Designing a nanobody against a Bacteroidota ankyrin repeat protein

The target is an ankyrin repeat domain-containing protein from Bacteroidota, possibly just one domain of it: MLQYPPKILMAFGETFEDNEKIQNWLLKNGYPELAALSSAIRGSEEAVKWLIANRFPHLAVLDGAIDNDPKAYAWLKKNDMDFLITFAEACNNKLPALKLLAENKLDIFVHLAQKIIKFRDNKTFDYHKIHF

The starting binder is a nanobody (VHH): QVQLQESGGGLVEAGGSLRLSCLGSGLTSTINQMGWFRQAPGKEREFVASIRLSTGATNYADSVKGRFTISRDNAKNTVYLQMSSLKPEDTAVYYCAGEIRKYTYVWGQGTQVTVSS

The site combines target helices bearing Asp63, Asp67, Arg120 and Asp121 with loops bearing Asn68, Asp69, Asn93 and the aromatic Phe125. The nanobody meets it with its three binding loops, CDR1 to CDR3, and part of its framework. Numbering is sequential along each chain and follows no antibody scheme. All structures and outcomes here come from prediction, not from measurement. Each round applies script-chosen mutations to the running best, initially the starting nanobody.

Round 1 changes asparagine 32 to lysine and glutamine 33 to threonine in CDR1, and tyrosine 105 to valine in CDR3. Asn32 hydrogen bonds to target Asp67 and Asn68, while the other two rest against target Phe125. The calculation strongly disfavors the set. No reliable binding geometry emerges, though losing the asparagine's hydrogen bonds is a plausible cost.

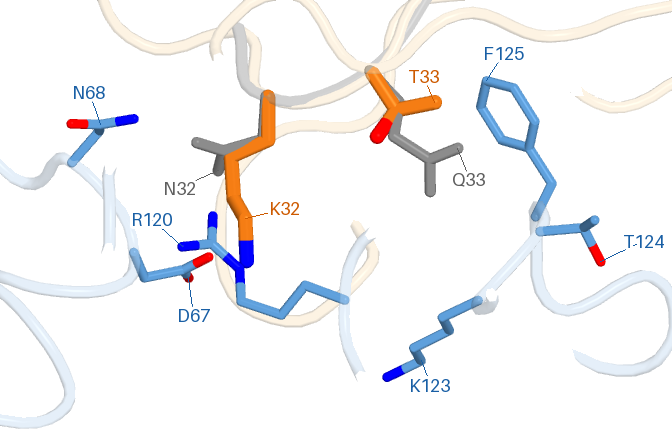
Asparagine 32 to lysine and glutamine 33 to threonine are overlaid on the earlier pose near target Asp67, Asn68 and Phe125, with old side chains gray, new ones orange and target residues blue. The close-ups each come from a single predicted structure, whose polar contacts are dashed; the description keeps to bonds found in a majority of the models.

Round 2 shortens two CDR3 side chains, glutamate 99 to aspartate and isoleucine 100 to valine. Glu99 lies against target Phe125, and Ile100 grazes target Asp67. The pair is predicted to diminish binding. The variant's placement is uncertain, but aspartate may be too short to reach the ring.

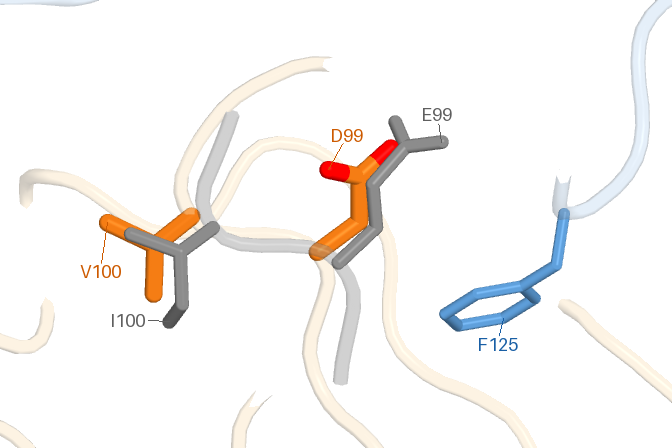
Glutamate 99 to aspartate and isoleucine 100 to valine appear with target Phe125.

Round 3 changes glycine 35 to alanine in CDR1 and alanine 97 to glycine in CDR3. Ala97 sits against target Phe125, which Gly35 only brushes. Predicted binding is essentially unchanged, and the running best stays. Ala35 and framework Trp107 now meet the ring as Gly97 withdraws, so one methyl group seems to compensate for the other.

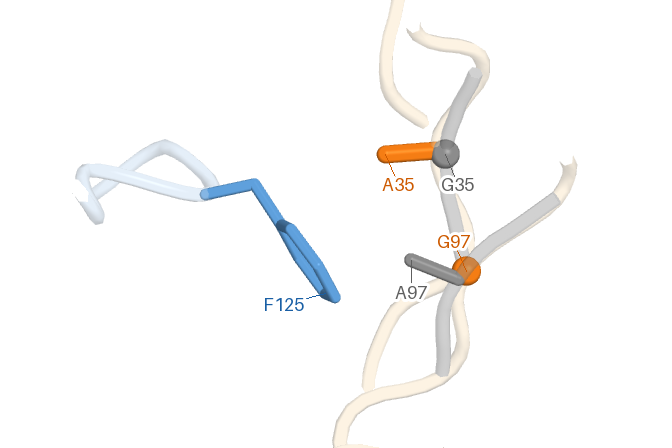
Glycine 35 to alanine and alanine 97 to glycine are shown beside target Phe125.

Round 4 changes threonine 55 to arginine in CDR2 and isoleucine 100 to leucine. Thr55 nestles against target Asn93 and Asp121, hydrogen bonding to the latter; Ile100 hardly reaches the target. The mutations are predicted to destabilize the complex. There is no dependable pose, but arginine may fit poorly despite its complementary charge.

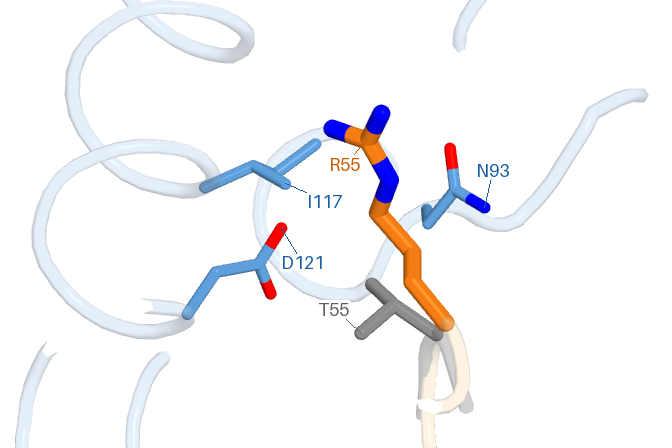
Threonine 55 to arginine is shown with target Asn93, Ile117 and Asp121.

Round 5 pairs threonine 55 to tyrosine with glutamate 99 to glutamine, altering contacts with target Asn93 and Asp121 and with Phe125, respectively. Binding is predicted to diminish sharply, and the model cannot place the variant reliably. Tyrosine keeps a hydroxyl, but probably holds it too far out to replace threonine's.

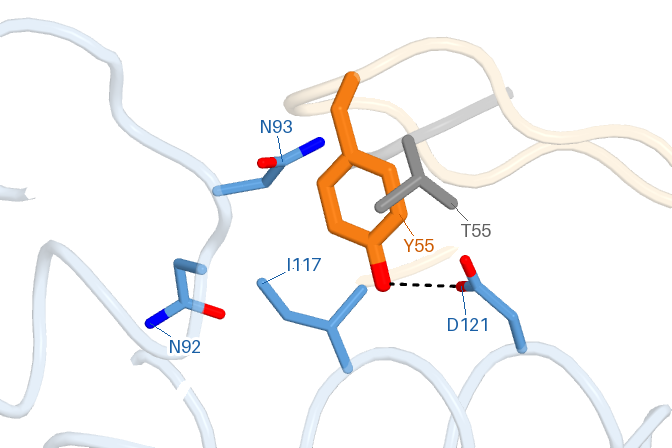
Threonine 55 to tyrosine appears among target Asn92, Asn93, Ile117 and Asp121.

Round 6 changes serine 29 to aspartate in CDR1 and serine 54 to alanine in CDR2. Ser29 skims target Asn68, and Ser54 skims target Asn92 and Asn93. The calculation strongly favors the pair, which becomes the running best. Asp29 now hydrogen bonds to Asn68, and Ala54 to Asn93. Both use their backbones, suggesting better seating of the loops, though neither mutation can be credited alone.

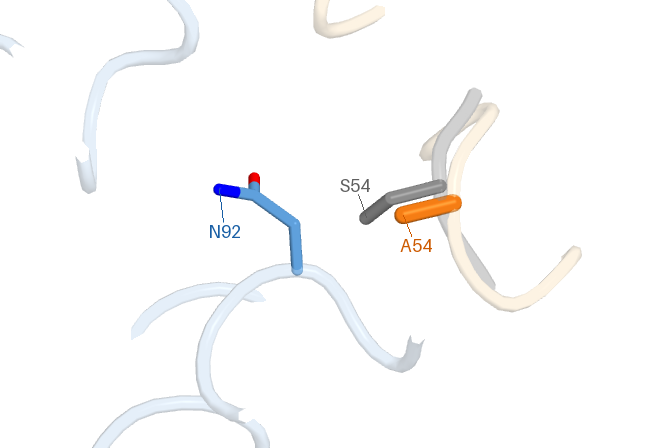
Serine 54 to alanine is drawn beside target Asn92.

Round 7 changes glutamine 33 to glutamate, next to target Phe125, and lysine 102 to asparagine in CDR3. Lys102 forms a salt bridge with target Asp63 and hydrogen bonds to the backbone of target Ala40. The pair is predicted to destabilize the complex greatly. No trustworthy pose results, but removing a positive charge and adding a negative one probably suits this acidic site poorly.

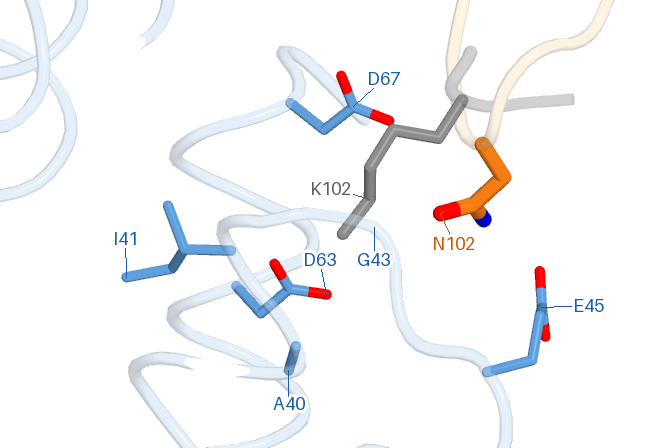
Lysine 102 to asparagine is shown with target Ala40, Asp63 and Asp67.

Round 8 changes arginine 52 to glycine in CDR2 and arginine 101 to histidine in CDR3. Arg52 hydrogen bonds to the backbone of target Arg120, and Arg101 forms a salt bridge with target Asp69. The result is heavily disfavored by the calculation. Gly52 scarcely reaches the target, and His101 trades the salt bridge for a bond to the backbone of target Asp67. Either loss could be responsible.

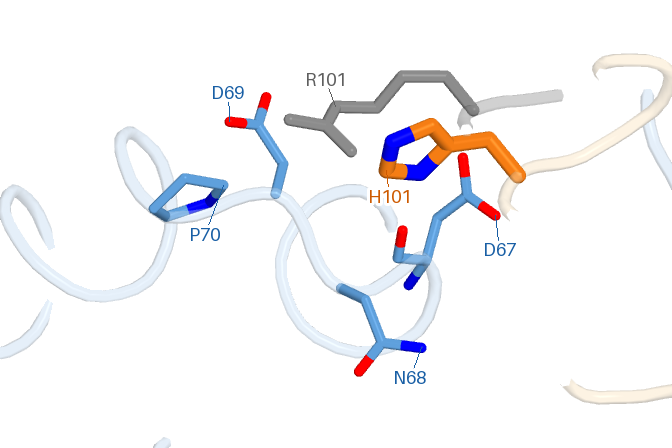
Arginine 101 to histidine appears alongside target Asp67 through Pro70.

Round 9 combines alanine 57 to valine in CDR2 with glycine 98 to threonine and tyrosine 105 to methionine in CDR3. Ala57 contacts target Asp121, Gly98 grazes target Phe125, and Tyr105 covers target Phe125, Lys129 and Ile130. Predicted binding diminishes steeply. Crowding at the two small positions is conceivable, but there is no reliable structure to confirm it.

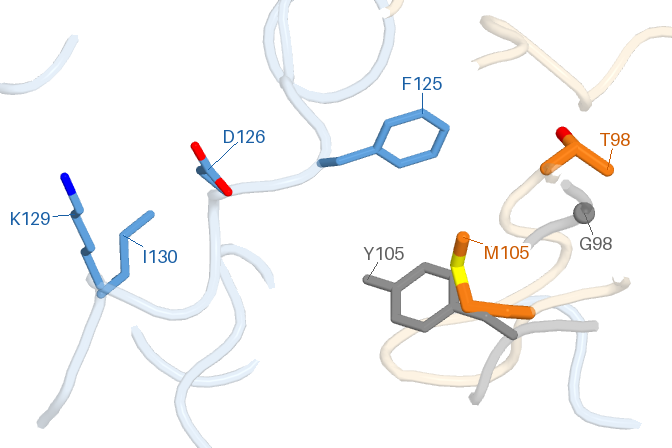
Tyrosine 105 to methionine and glycine 98 to threonine are drawn with target Phe125, Lys129 and Ile130.

Round 10 changes threonine 30 to alanine in CDR1 and threonine 55 to lysine. Thr30 leans on target Pro70, and Thr55 bonds to target Asp121. The calculation strongly disfavors the variant and leaves its pose unresolved. As in round 4, a long cation may be a poor substitute for a compact hydrogen bond donor.

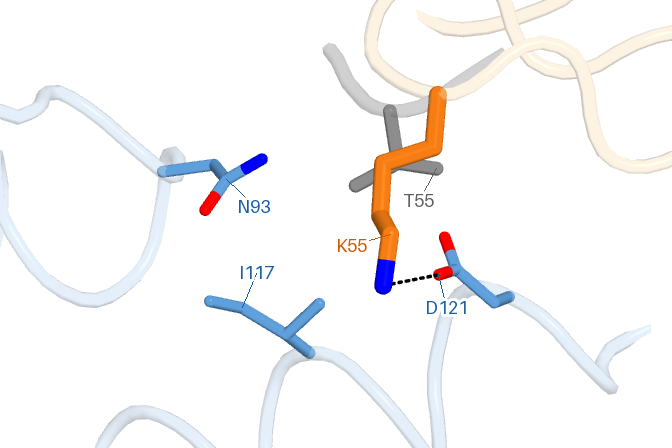
Threonine 55 to lysine is shown near target Asn93, Ile117 and Asp121.

Round 11 changes glutamine 33 to methionine and, in CDR3, tyrosine 103 to histidine and threonine 104 to valine. Gln33 touches target Phe125, Tyr103 meets target Gly43, Glu45 and Lys129, and Thr104 has no steady partner. The set is predicted to boost binding and is carried forward. Met33 spans target Thr124 and Phe125, framework Phe47 joins it at the ring, and His103 preserves a hydrogen bond to the Gly43 backbone. A more hydrophobic setting for Phe125 may explain the gain, although the mutations are not separated.

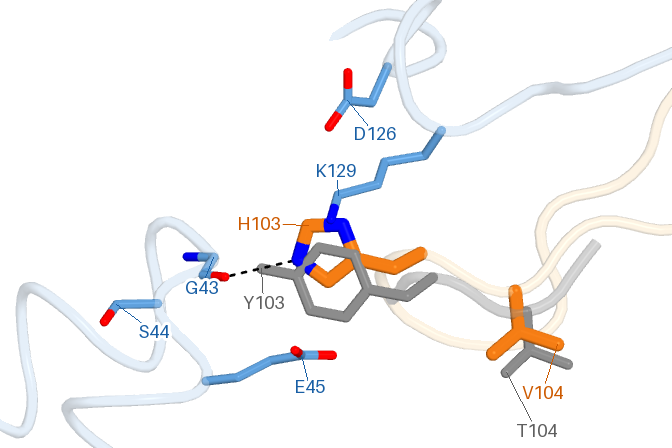
Tyrosine 103 to histidine and threonine 104 to valine appear with target Gly43, Glu45 and Lys129.

Round 12 changes aspartate 29 to glutamate and tyrosine 105 to threonine. The Asp29 backbone bonds to target Asn68; Tyr105 contacts target Phe125 and Ile130 and bonds to the backbone of target Asp126. The pair is predicted to stabilize the complex and enters the running best. Glu29 has no lasting contact, while Thr105 stays on Phe125. Binder Thr30 and Asn32 gain contacts with Asn68, and Glu99 with Phe125. Other contacts disappear, so the structure does not clearly explain the improvement.

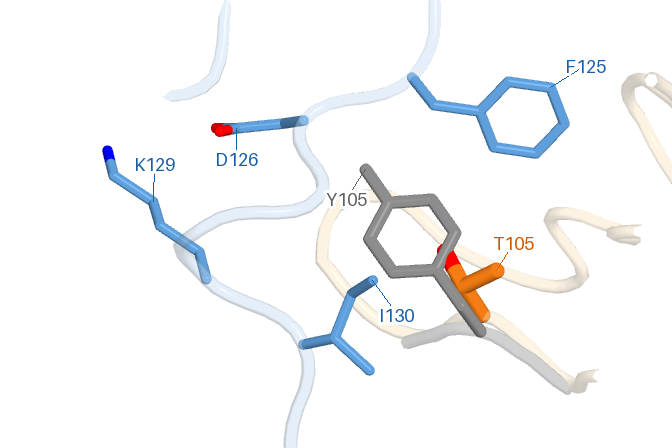
Tyrosine 105 to threonine is shown with target Phe125, Asp126 and Ile130.

Round 13 changes arginine 52 to threonine, glycine 98 to leucine and isoleucine 100 to valine. Arg52 bonds to the backbones of target Arg120 and Lys123; the others make only glancing contact. The calculation disfavors the set. Thr52 bonds to target Asp121 instead, and binder Arg101 loses its salt bridge. Threonine probably lacks the reach to take over arginine's role.

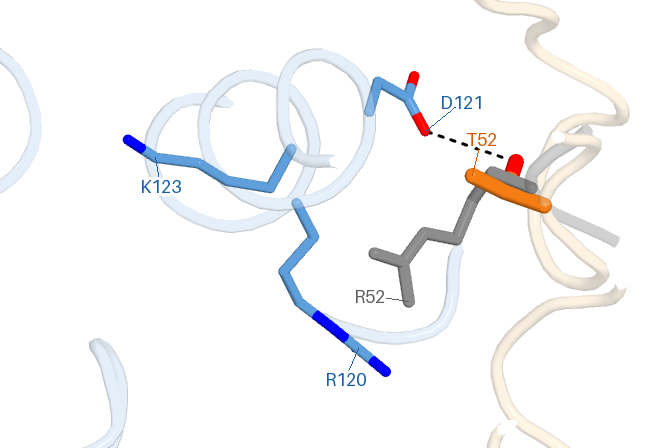
Arginine 52 to threonine is drawn with target Arg120, Asp121 and Lys123.

Round 14 changes threonine 30 to serine, where the binder touches target Asn68, and arginine 52 to leucine, where it holds the target backbone. Binding is predicted to diminish greatly. Ser30 loses steady contact, and Leu52 rests on target Asp121. A leucine side chain cannot donate hydrogen bonds, which may matter more than relieving the repulsion between Arg52 and target Arg120.

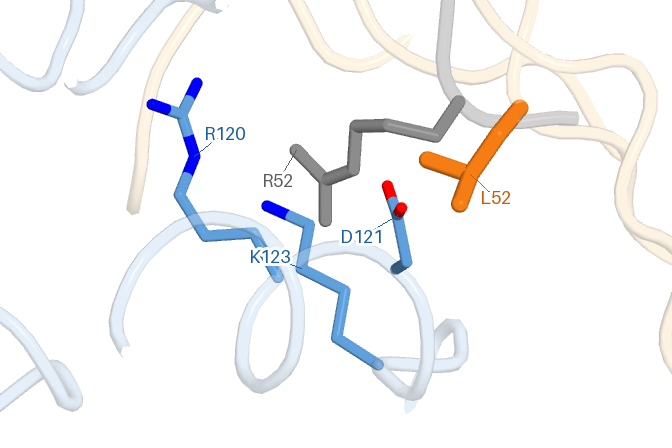
Arginine 52 to leucine appears beside target Arg120, Asp121 and Lys123.

Round 15 changes threonine 55 to valine, at the hydrogen bond to target Asp121, and glycine 98 to leucine, at the edge of target Phe125. The pair is predicted to destabilize the complex severely. Val55 only brushes its target neighbors, and binder Ala54 loses its bond to target Asn93. Valine resembles threonine without the hydroxyl, which points to that group, though Leu98 may contribute.

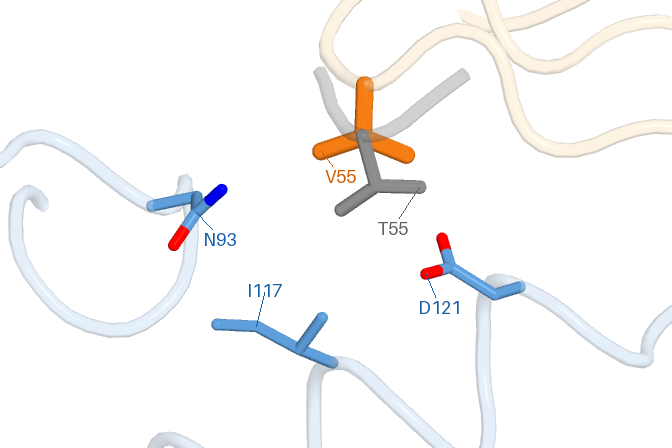
Threonine 55 to valine is shown among target Asn93, Ile117 and Asp121.

Round 16 changes asparagine 32 to serine, threonine 55 to arginine and threonine 105 to serine. On the target, the old residues engage Asp67 and Asn68, Asn93 and Asp121, and Phe125, respectively. The calculation strongly disfavors the combination. Arg55 forms a salt bridge with Asp121, but Ser32 loses its hydrogen bonds and Ser105 hardly meets the ring. These losses apparently outweigh the new charge pair.

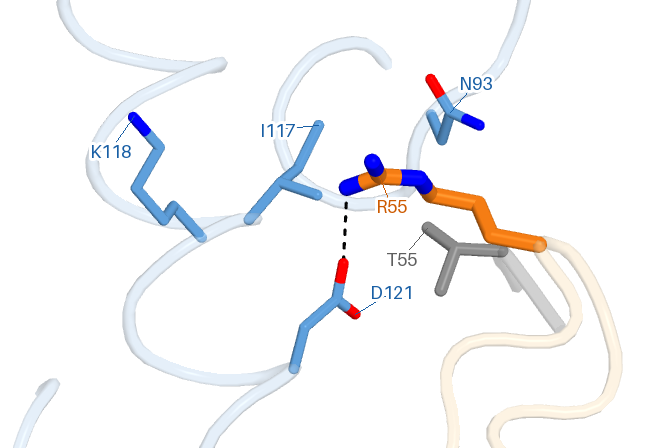
Threonine 55 to arginine appears with target Asn93, Lys118 and Asp121.

Round 17 changes glycine 35 to phenylalanine, threonine 55 to alanine and lysine 102 to threonine. Gly35 borders target Phe125, while Thr55 and Lys102 hold target Asp121 and Asp63. Predicted binding diminishes drastically, with no credible pose. Lost polar anchors and crowding beside Phe125 are both possible causes.

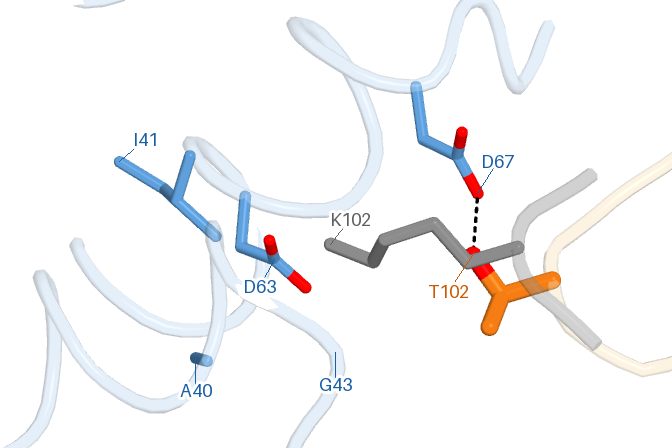
Lysine 102 to threonine is drawn near target Ala40, Asp63 and Asp67.

Round 18 changes methionine 33 to tryptophan and glutamate 99 to tyrosine. Both old residues flank target Phe125, and Glu99 lies near the like charge of target Asp67. The pair is predicted to destabilize the complex greatly. Both new rings reach Phe125, but binder Arg52 and Ala54 lose their bonds to target Arg120 and Asn93, suggesting that the added bulk displaces CDR2.

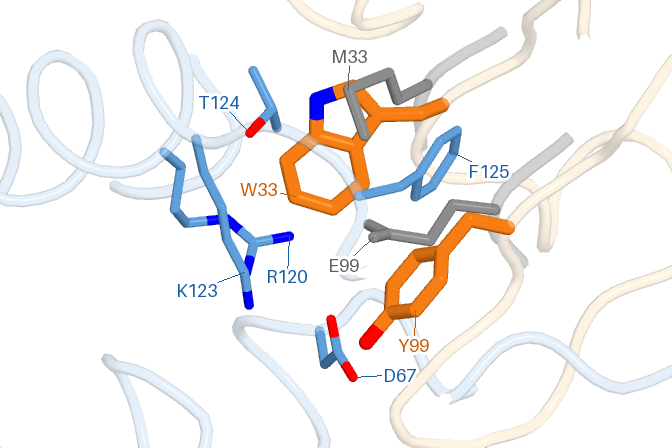
Methionine 33 to tryptophan and glutamate 99 to tyrosine are shown with target Asp67, Lys123 and Phe125.

The best design overall comes from round 12: QVQLQESGGGLVEAGGSLRLSCLGSGLTETINMMGWFRQAPGKEREFVASIRLATGATNYADSVKGRFTISRDNAKNTVYLQMSSLKPEDTAVYYCAGEIRKHVTVWGQGTQVTVSS

It carries Glu29, Met33, Ala54, His103, Val104 and Thr105, accumulated in rounds 6, 11 and 12. The calculation strongly favors it over the start and models its interface with confidence.

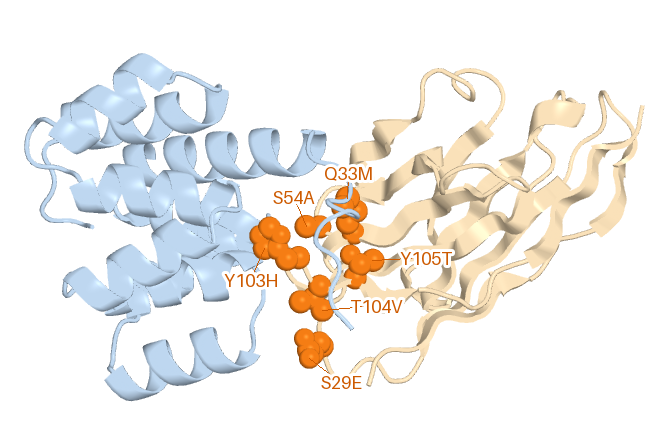
The final complex has the target in pale blue and the binder in pale orange, with side chains that differ from the start as orange spheres.

The predictions favor a binder that encloses target Phe125 in a snug, largely nonpolar pocket, here built from Met33, framework Phe37 and Phe47, Ala97, Glu99 and Thr105. At the acidic patch they favor cations and hydrogen bond donors: Lys102 for target Asp63, Arg101 for target Asp69, and Asn32 for target Asp67 and neighboring Asn68. In CDR2 they favor a long donor, Arg52, reaching the target backbone, a small Ala54 beside target Asn93, and the compact, hydroxyl-bearing Thr55 at target Asp121.

The predictions disfavor variants that replace Thr55 or Arg52, remove the positive charges of CDR3, give up Asn32, enlarge Gly98 or crowd Phe125 with new aromatic rings. Because every round combines mutations, these preferences for individual positions remain inferences.